The target was a DUF433 domain-containing protein from the Terrabacteria group. The site lay across several helices and loops, taking in the target's P20 to R24 loop, the stretch from K33 to N46, N56 and W57, and the largely hydrophobic run from E85 to I95.

The target sequence: MPLPWIEKSQPEWNFLVSRPHKWRKQLYIKGTKIPASTVWSGTRTNKLTPEEAAENWDIPLKAVLEAIKYCEQNRDLLKMEALEERHLLEAAGIICEPEDSH

The binder was a nanobody, starting from this sequence: QVQLQESGGGLVQPGGSLRLSCTASESIGSLAVLGWYRQISGKERELVARILNFDSRTDYSDSVKGRFTITRDNTKNTVYLQMNSLKRGDTAVYYCNAVDFDYDGIVRIWGQGTQVTVSS

Here is the predicted structure of the unmutated complex.
Amino acid sequence: MPLPWIEKSQPEWNFLVSRPHKWRKQLYIKGTKIPASTVWSGTRTNKLTPEEAAENWDIPLKAVLEAIKYCEQNRDLLKMEALEERHLLEAAGIICEPEDSH
Amino acid sequence: QVQLQESGGGLVQPGGSLRLSCTASESIGSLAVLGWYRQISGKERELVARILNFDSRTDYSDSVKGRFTITRDNTKNTVYLQMNSLKRGDTAVYYCNAVDFDYDGIVRIWGQGTQVTVSS
């Protein structure tokens, strides 16, 4: 049974929490299934102000600001999790090395 | 579970363009793979295009390279397929697809499909 509701408070973050996952350790917006990195990357890609991002995801402005700060401080973690995701997709046969035809 | 809904299909002349949209019921920002498949009548469903979350790499089938472009917009929970220079052989039902990792493992999610018909 998935346990997506179990949140663990973090001492330095008011609006970011950890959630159980086999390999993702990055933090999530409190009360949601939205990773902090989703807010961070989506805000950058679409050139949103923090206020526009808060409106877009219907989350407090302070949550957006925490997500951005958290992701800037944890770039190495986010890179490692992207590599693990790639590895797991390859191991499951969903993707293969570049230049293969499928 | 995330639900996917396609739109934008229709009838178009050869050489024309269409843009398909696929809207998710939840955030797409953590979905491991987002893509489009199609089923040409009498054939098996085949990959058309996909975006990998970990590096935003796009993969296309050889039959659509240079004509189709997949993009996503996490702020709208939407993935798009821009189809240009359409040919009669592109006639198919187009399906949105996502792959995610939940606590129990890999989950594959499909939309209901939207018909694209290329005919003059």

Residues are numbered sequentially along each chain, without an antibody numbering scheme. Every structure and every effect on binding here was computed, and none was measured in a laboratory.

The first trial was R50G, in the binder's CDR2, where the arginine hydrogen-bonded to the backbone of target I94 and lay against I95. The change was predicted to be deleterious. Glycine kept neither contact and the binder shifted, suggesting that this side chain helped hold it in place.

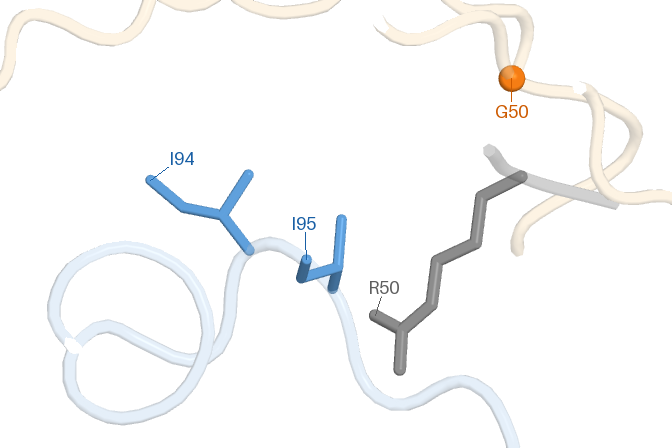
R50G beside target I94 and I95, with the old side chain in gray, the new in orange and target residues in blue. These views use one predicted model apiece and draw its polar contacts as dashes; the text follows the consensus of the predictions, so the two can differ.

Next came S30H in CDR1. The serine touched target P35, and its backbone hydrogen-bonded to R24. The predicted effect was neutral. Histidine rested on target K33 and I34 instead, apparently an even trade.

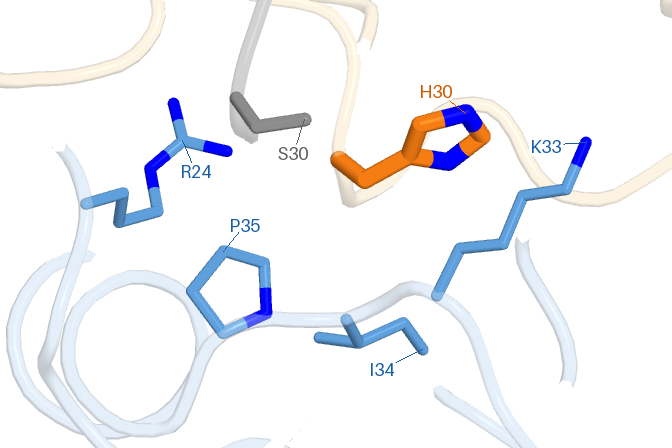
S30H with target R24, K33, I34 and P35.

A32N replaced a CDR1 alanine that sat against target E85 and L89. This variant was expected to be a weaker binder. It could not be placed on the target reliably, so there were no contacts to explain why.

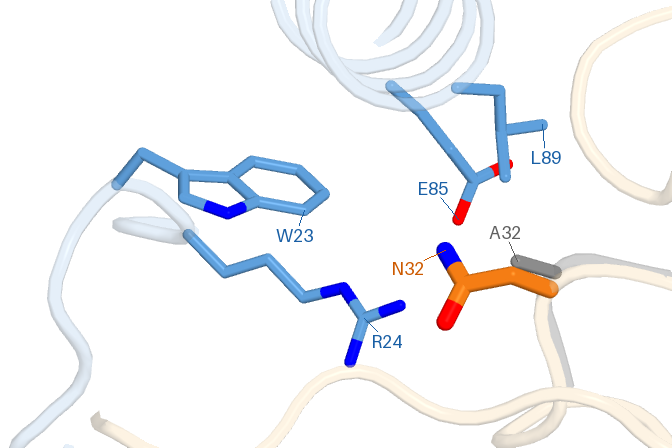
A32N laid onto the earlier design's pose, with target W23, R24, E85 and L89.

R50L returned to the arginine that met target I94 and I95, and was predicted to be neutral. Leucine lost the hydrogen bond but stayed against I95. Set beside glycine, this suggested that covering I95 mattered more than the bond or the charge.

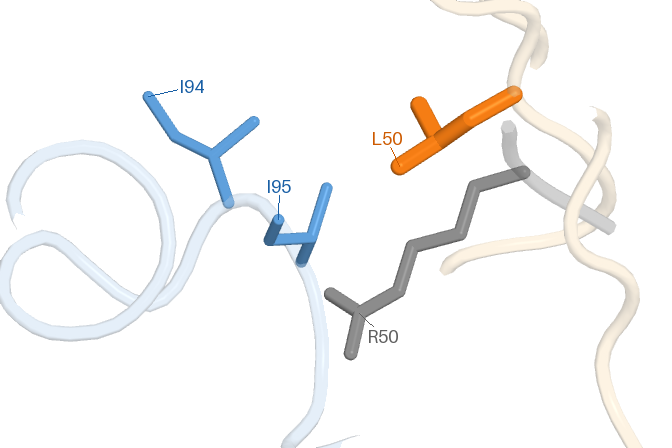
R50L with target I94 and I95.

With A32R, the alanine by target E85 and L89 became long and positive. Predicted binding stayed about the same. Arginine formed a salt bridge with target E85 and a hydrogen bond to T38, but it also approached the positive R24, and binder V33 left target L89. Gains and costs probably cancelled.

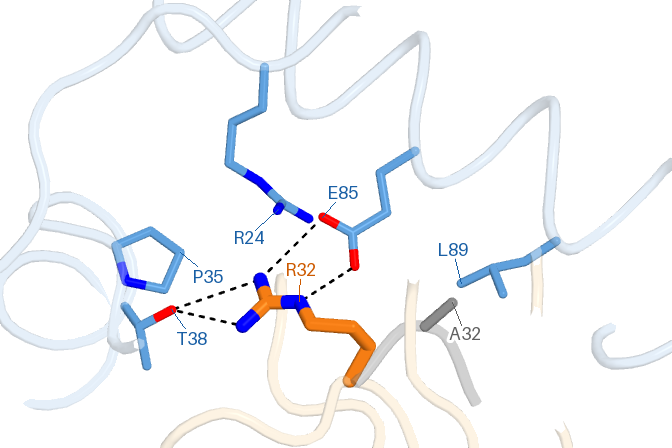
A32R with target R24, P35, T38, E85 and L89.

S30Y put tyrosine in place of the serine by target R24 and P35. It too was predicted to be neutral. Like histidine, it lay against target K33 and I34, which seemed to accept a ring without rewarding it. The working design was still the starting sequence.

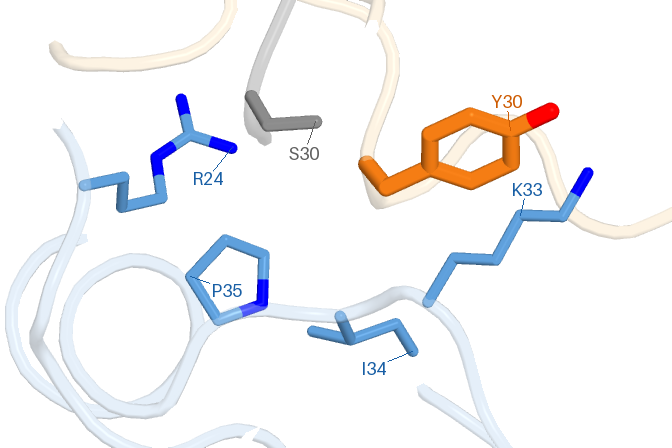
S30Y with target R24, K33, I34 and P35.

In CDR3, D102P replaced an aspartate that had no lasting contact with the target. The variant was predicted to bind more tightly and became the working design. The backbones of binder P102 and F101 hydrogen-bonded to target H21, binder Y103 paired backbone to backbone with target K22, and binder D104 also met K22. Proline restricts the backbone, so it may have held CDR3 in a shape that matched this target loop.

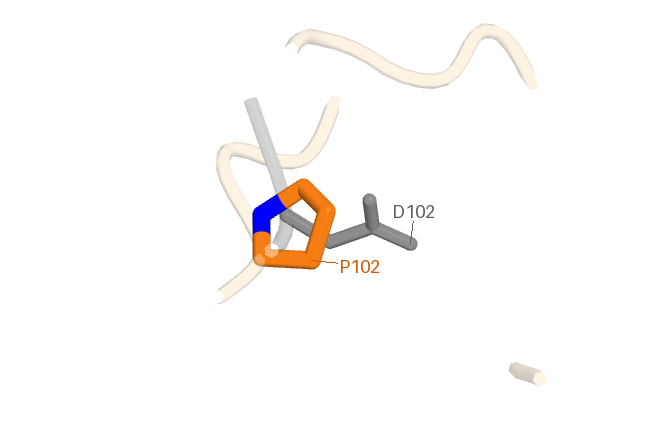
D102P, with no target residue near enough to be drawn.

F54H changed a CDR2 phenylalanine that by then leaned only on target A82. It was predicted to be beneficial and was carried forward. Histidine made only light contact with target S37, T38, S41, G42, A82 and E85. A smaller, polar ring plausibly suited these hydroxyl-rich surroundings, although no firm new contact accounted for the gain.

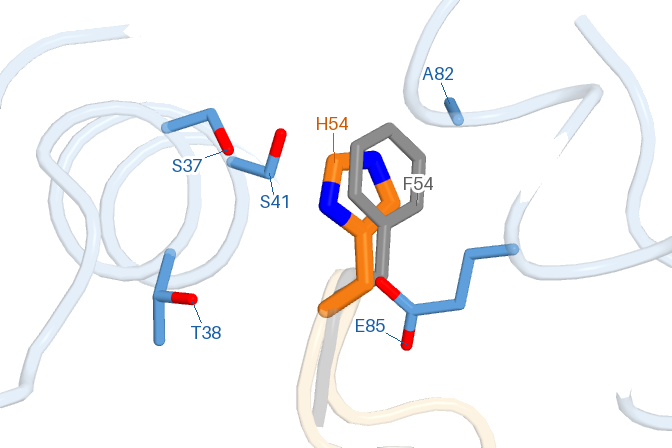
F54H with target S37, T38, S41, A82 and E85.

R57T removed a CDR2 arginine that lay near another positive charge, target R86. No real difference in binding was predicted. Threonine made no steady contact, so the apparent repulsion had probably cost little.

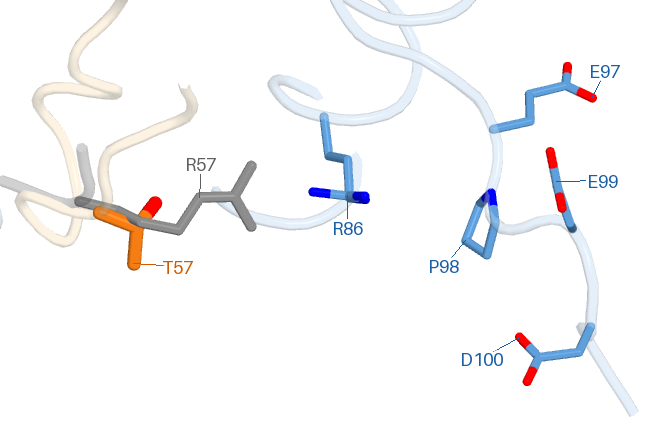
R57T with target R86 and E97 to D100.

Then came R108Y, at a CDR3 arginine resting against target I94. This variant was predicted to bind much more weakly. Tyrosine still touched I94, and the contacts left the large drop unexplained.

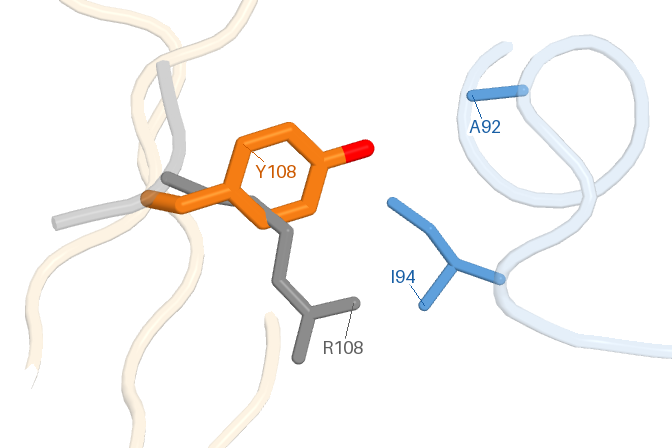
R108Y with target A92 and I94.

S56N enlarged a CDR2 serine that grazed target G42 and N46. The prediction was for weaker binding. Asparagine brushed target T45, while the neighbouring binder D55 lost its backbone hydrogen bond to that residue. The larger side chain may have displaced the loop.

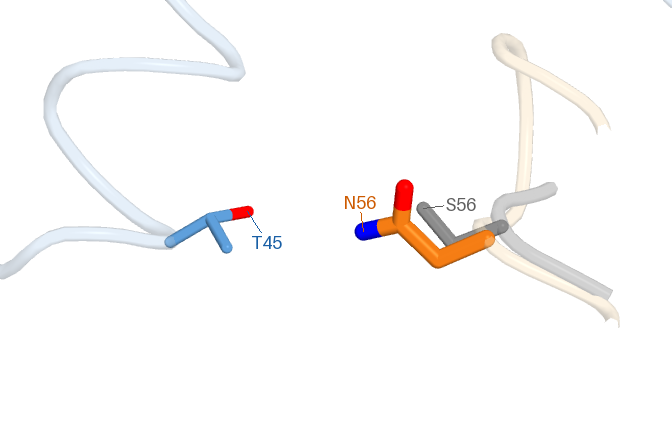
S56N with target T45, the old binder laid onto the new pose.

S30V revisited the serine in CDR1, which in the working design touched target K33. The change was predicted to be deleterious. Valine met target Y28 and P35, with a backbone hydrogen bond to R24, but the binder shifted and lost contacts at target K22 and T45. Branching next to the backbone may have fitted worse than the rings did, though those were tried in an earlier design.

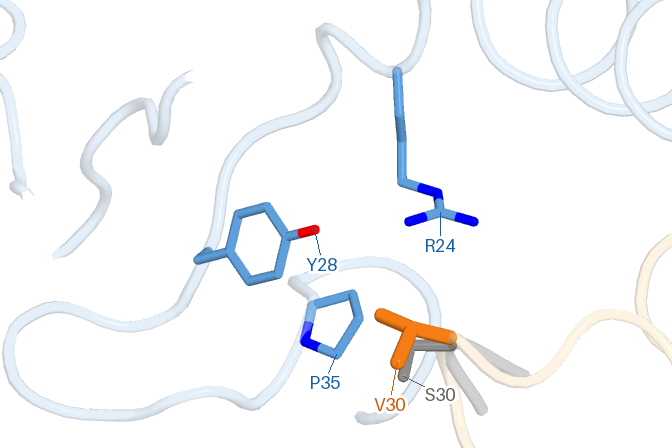
S30V with target R24, Y28 and P35, the old binder laid onto the new pose.

N53I replaced a CDR2 asparagine that was only just in contact with target T38. The result was expected to be a stronger binder, and it became the working design. Isoleucine only skimmed target T38 and W57. Around it, however, binder H54 hydrogen-bonded to target S37, binder L52 met target I95, and binder S27 met target I34. Some contacts were lost, including binder R108 with target I94, so the benefit probably came from a resettling of the loops.

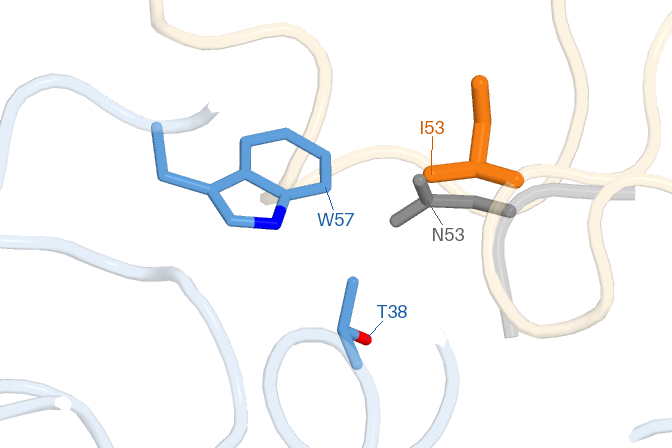
N53I with target T38 and W57.

A32E put a negative charge where alanine now lightly touched target E85. The variant was predicted to bind more weakly. Glutamate formed a salt bridge with target R24 but sat close to E85, and binder F101 lost its hydrogen bond to target H21. As with arginine, a charge here seemed unable to reach its partner without also meeting a like charge.

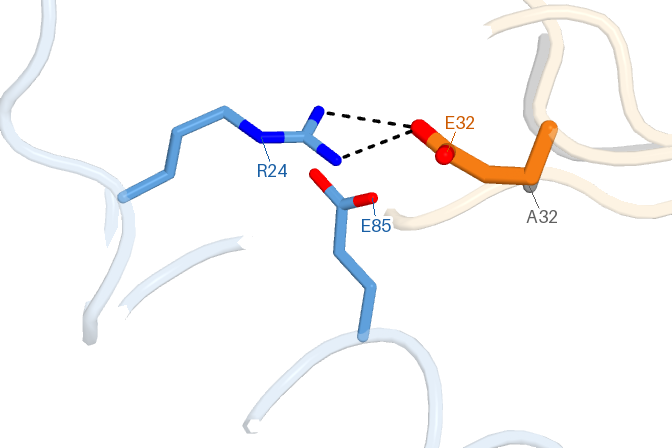
A32E with target R24 and E85.

G29W placed tryptophan at a CDR1 glycine that lay just within reach of target I34, P35, T38 and W57. It was predicted to be strongly deleterious. The ring lay against target K33, I34, T38 and W57, but binder S27, R50 and H54 lost their packing with target I34, I95 and S37, respectively. The bulk probably pushed the binder out of its fit.

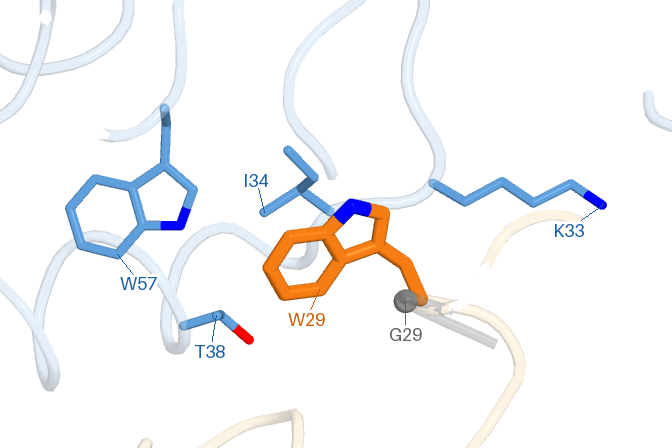
G29W with target K33, I34, T38 and W57, the old binder laid onto the new pose.

Y103H changed the CDR3 tyrosine that touched target P20 and H21 and paired with the backbone of K22. The predicted effect was neutral. Histidine gave up the packing but kept the backbone hydrogen bond, which was probably the more important contribution.

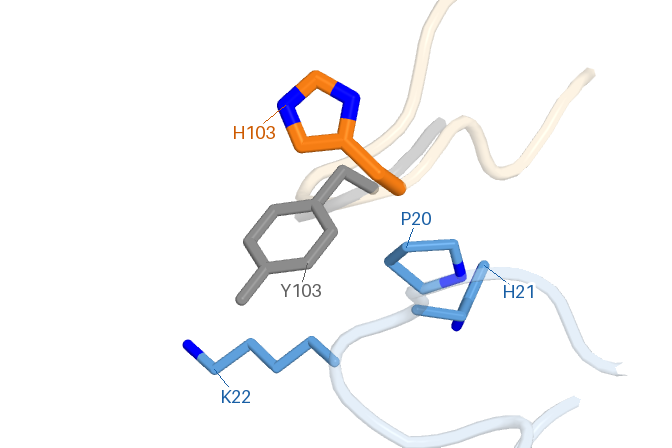
Y103H with target P20, H21 and K22.

The best design overall therefore carried N53I+F54H+D102P. It was predicted to bind far more tightly than the start, with a confidently modelled interface.

The final sequence: QVQLQESGGGLVQPGGSLRLSCTASESIGSLAVLGWYRQISGKERELVARILIHDSRTDYSDSVKGRFTITRDNTKNTVYLQMNSLKRGDTAVYYCNAVDFPYDGIVRIWGQGTQVTVSS

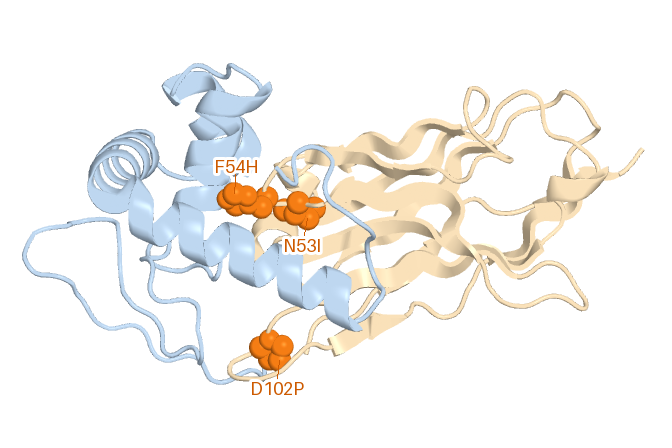
The whole final complex, with the target in pale blue, the binder in pale orange and the changed side chains as orange spheres.

So what did this target want from a binder? The predictions favored a CDR3 whose backbone hydrogen-bonded to target H21 and K22, with proline at binder position 102 and either tyrosine or histidine at 103. The target's hydrophobic surface was covered by binder F101 at W23, L88 and L89, by V99 and I106 at I94, and by L52 at I95, although those binder residues were never varied. Binder position 50 appeared to need a side chain long enough to reach target I95, and arginine or leucine served. Beside the target's S37 to S41 helix, the predictions favored a polar histidine at binder position 54, with isoleucine at 53.

They also favored leaving the binder's small residues small: glycine at 29, serine at 56, and alanine at 32, where arginine was tolerated but gained nothing. The changes to avoid were tryptophan at 29, valine at 30, asparagine or glutamate at 32, glycine at 50, asparagine at 56 and tyrosine at 108.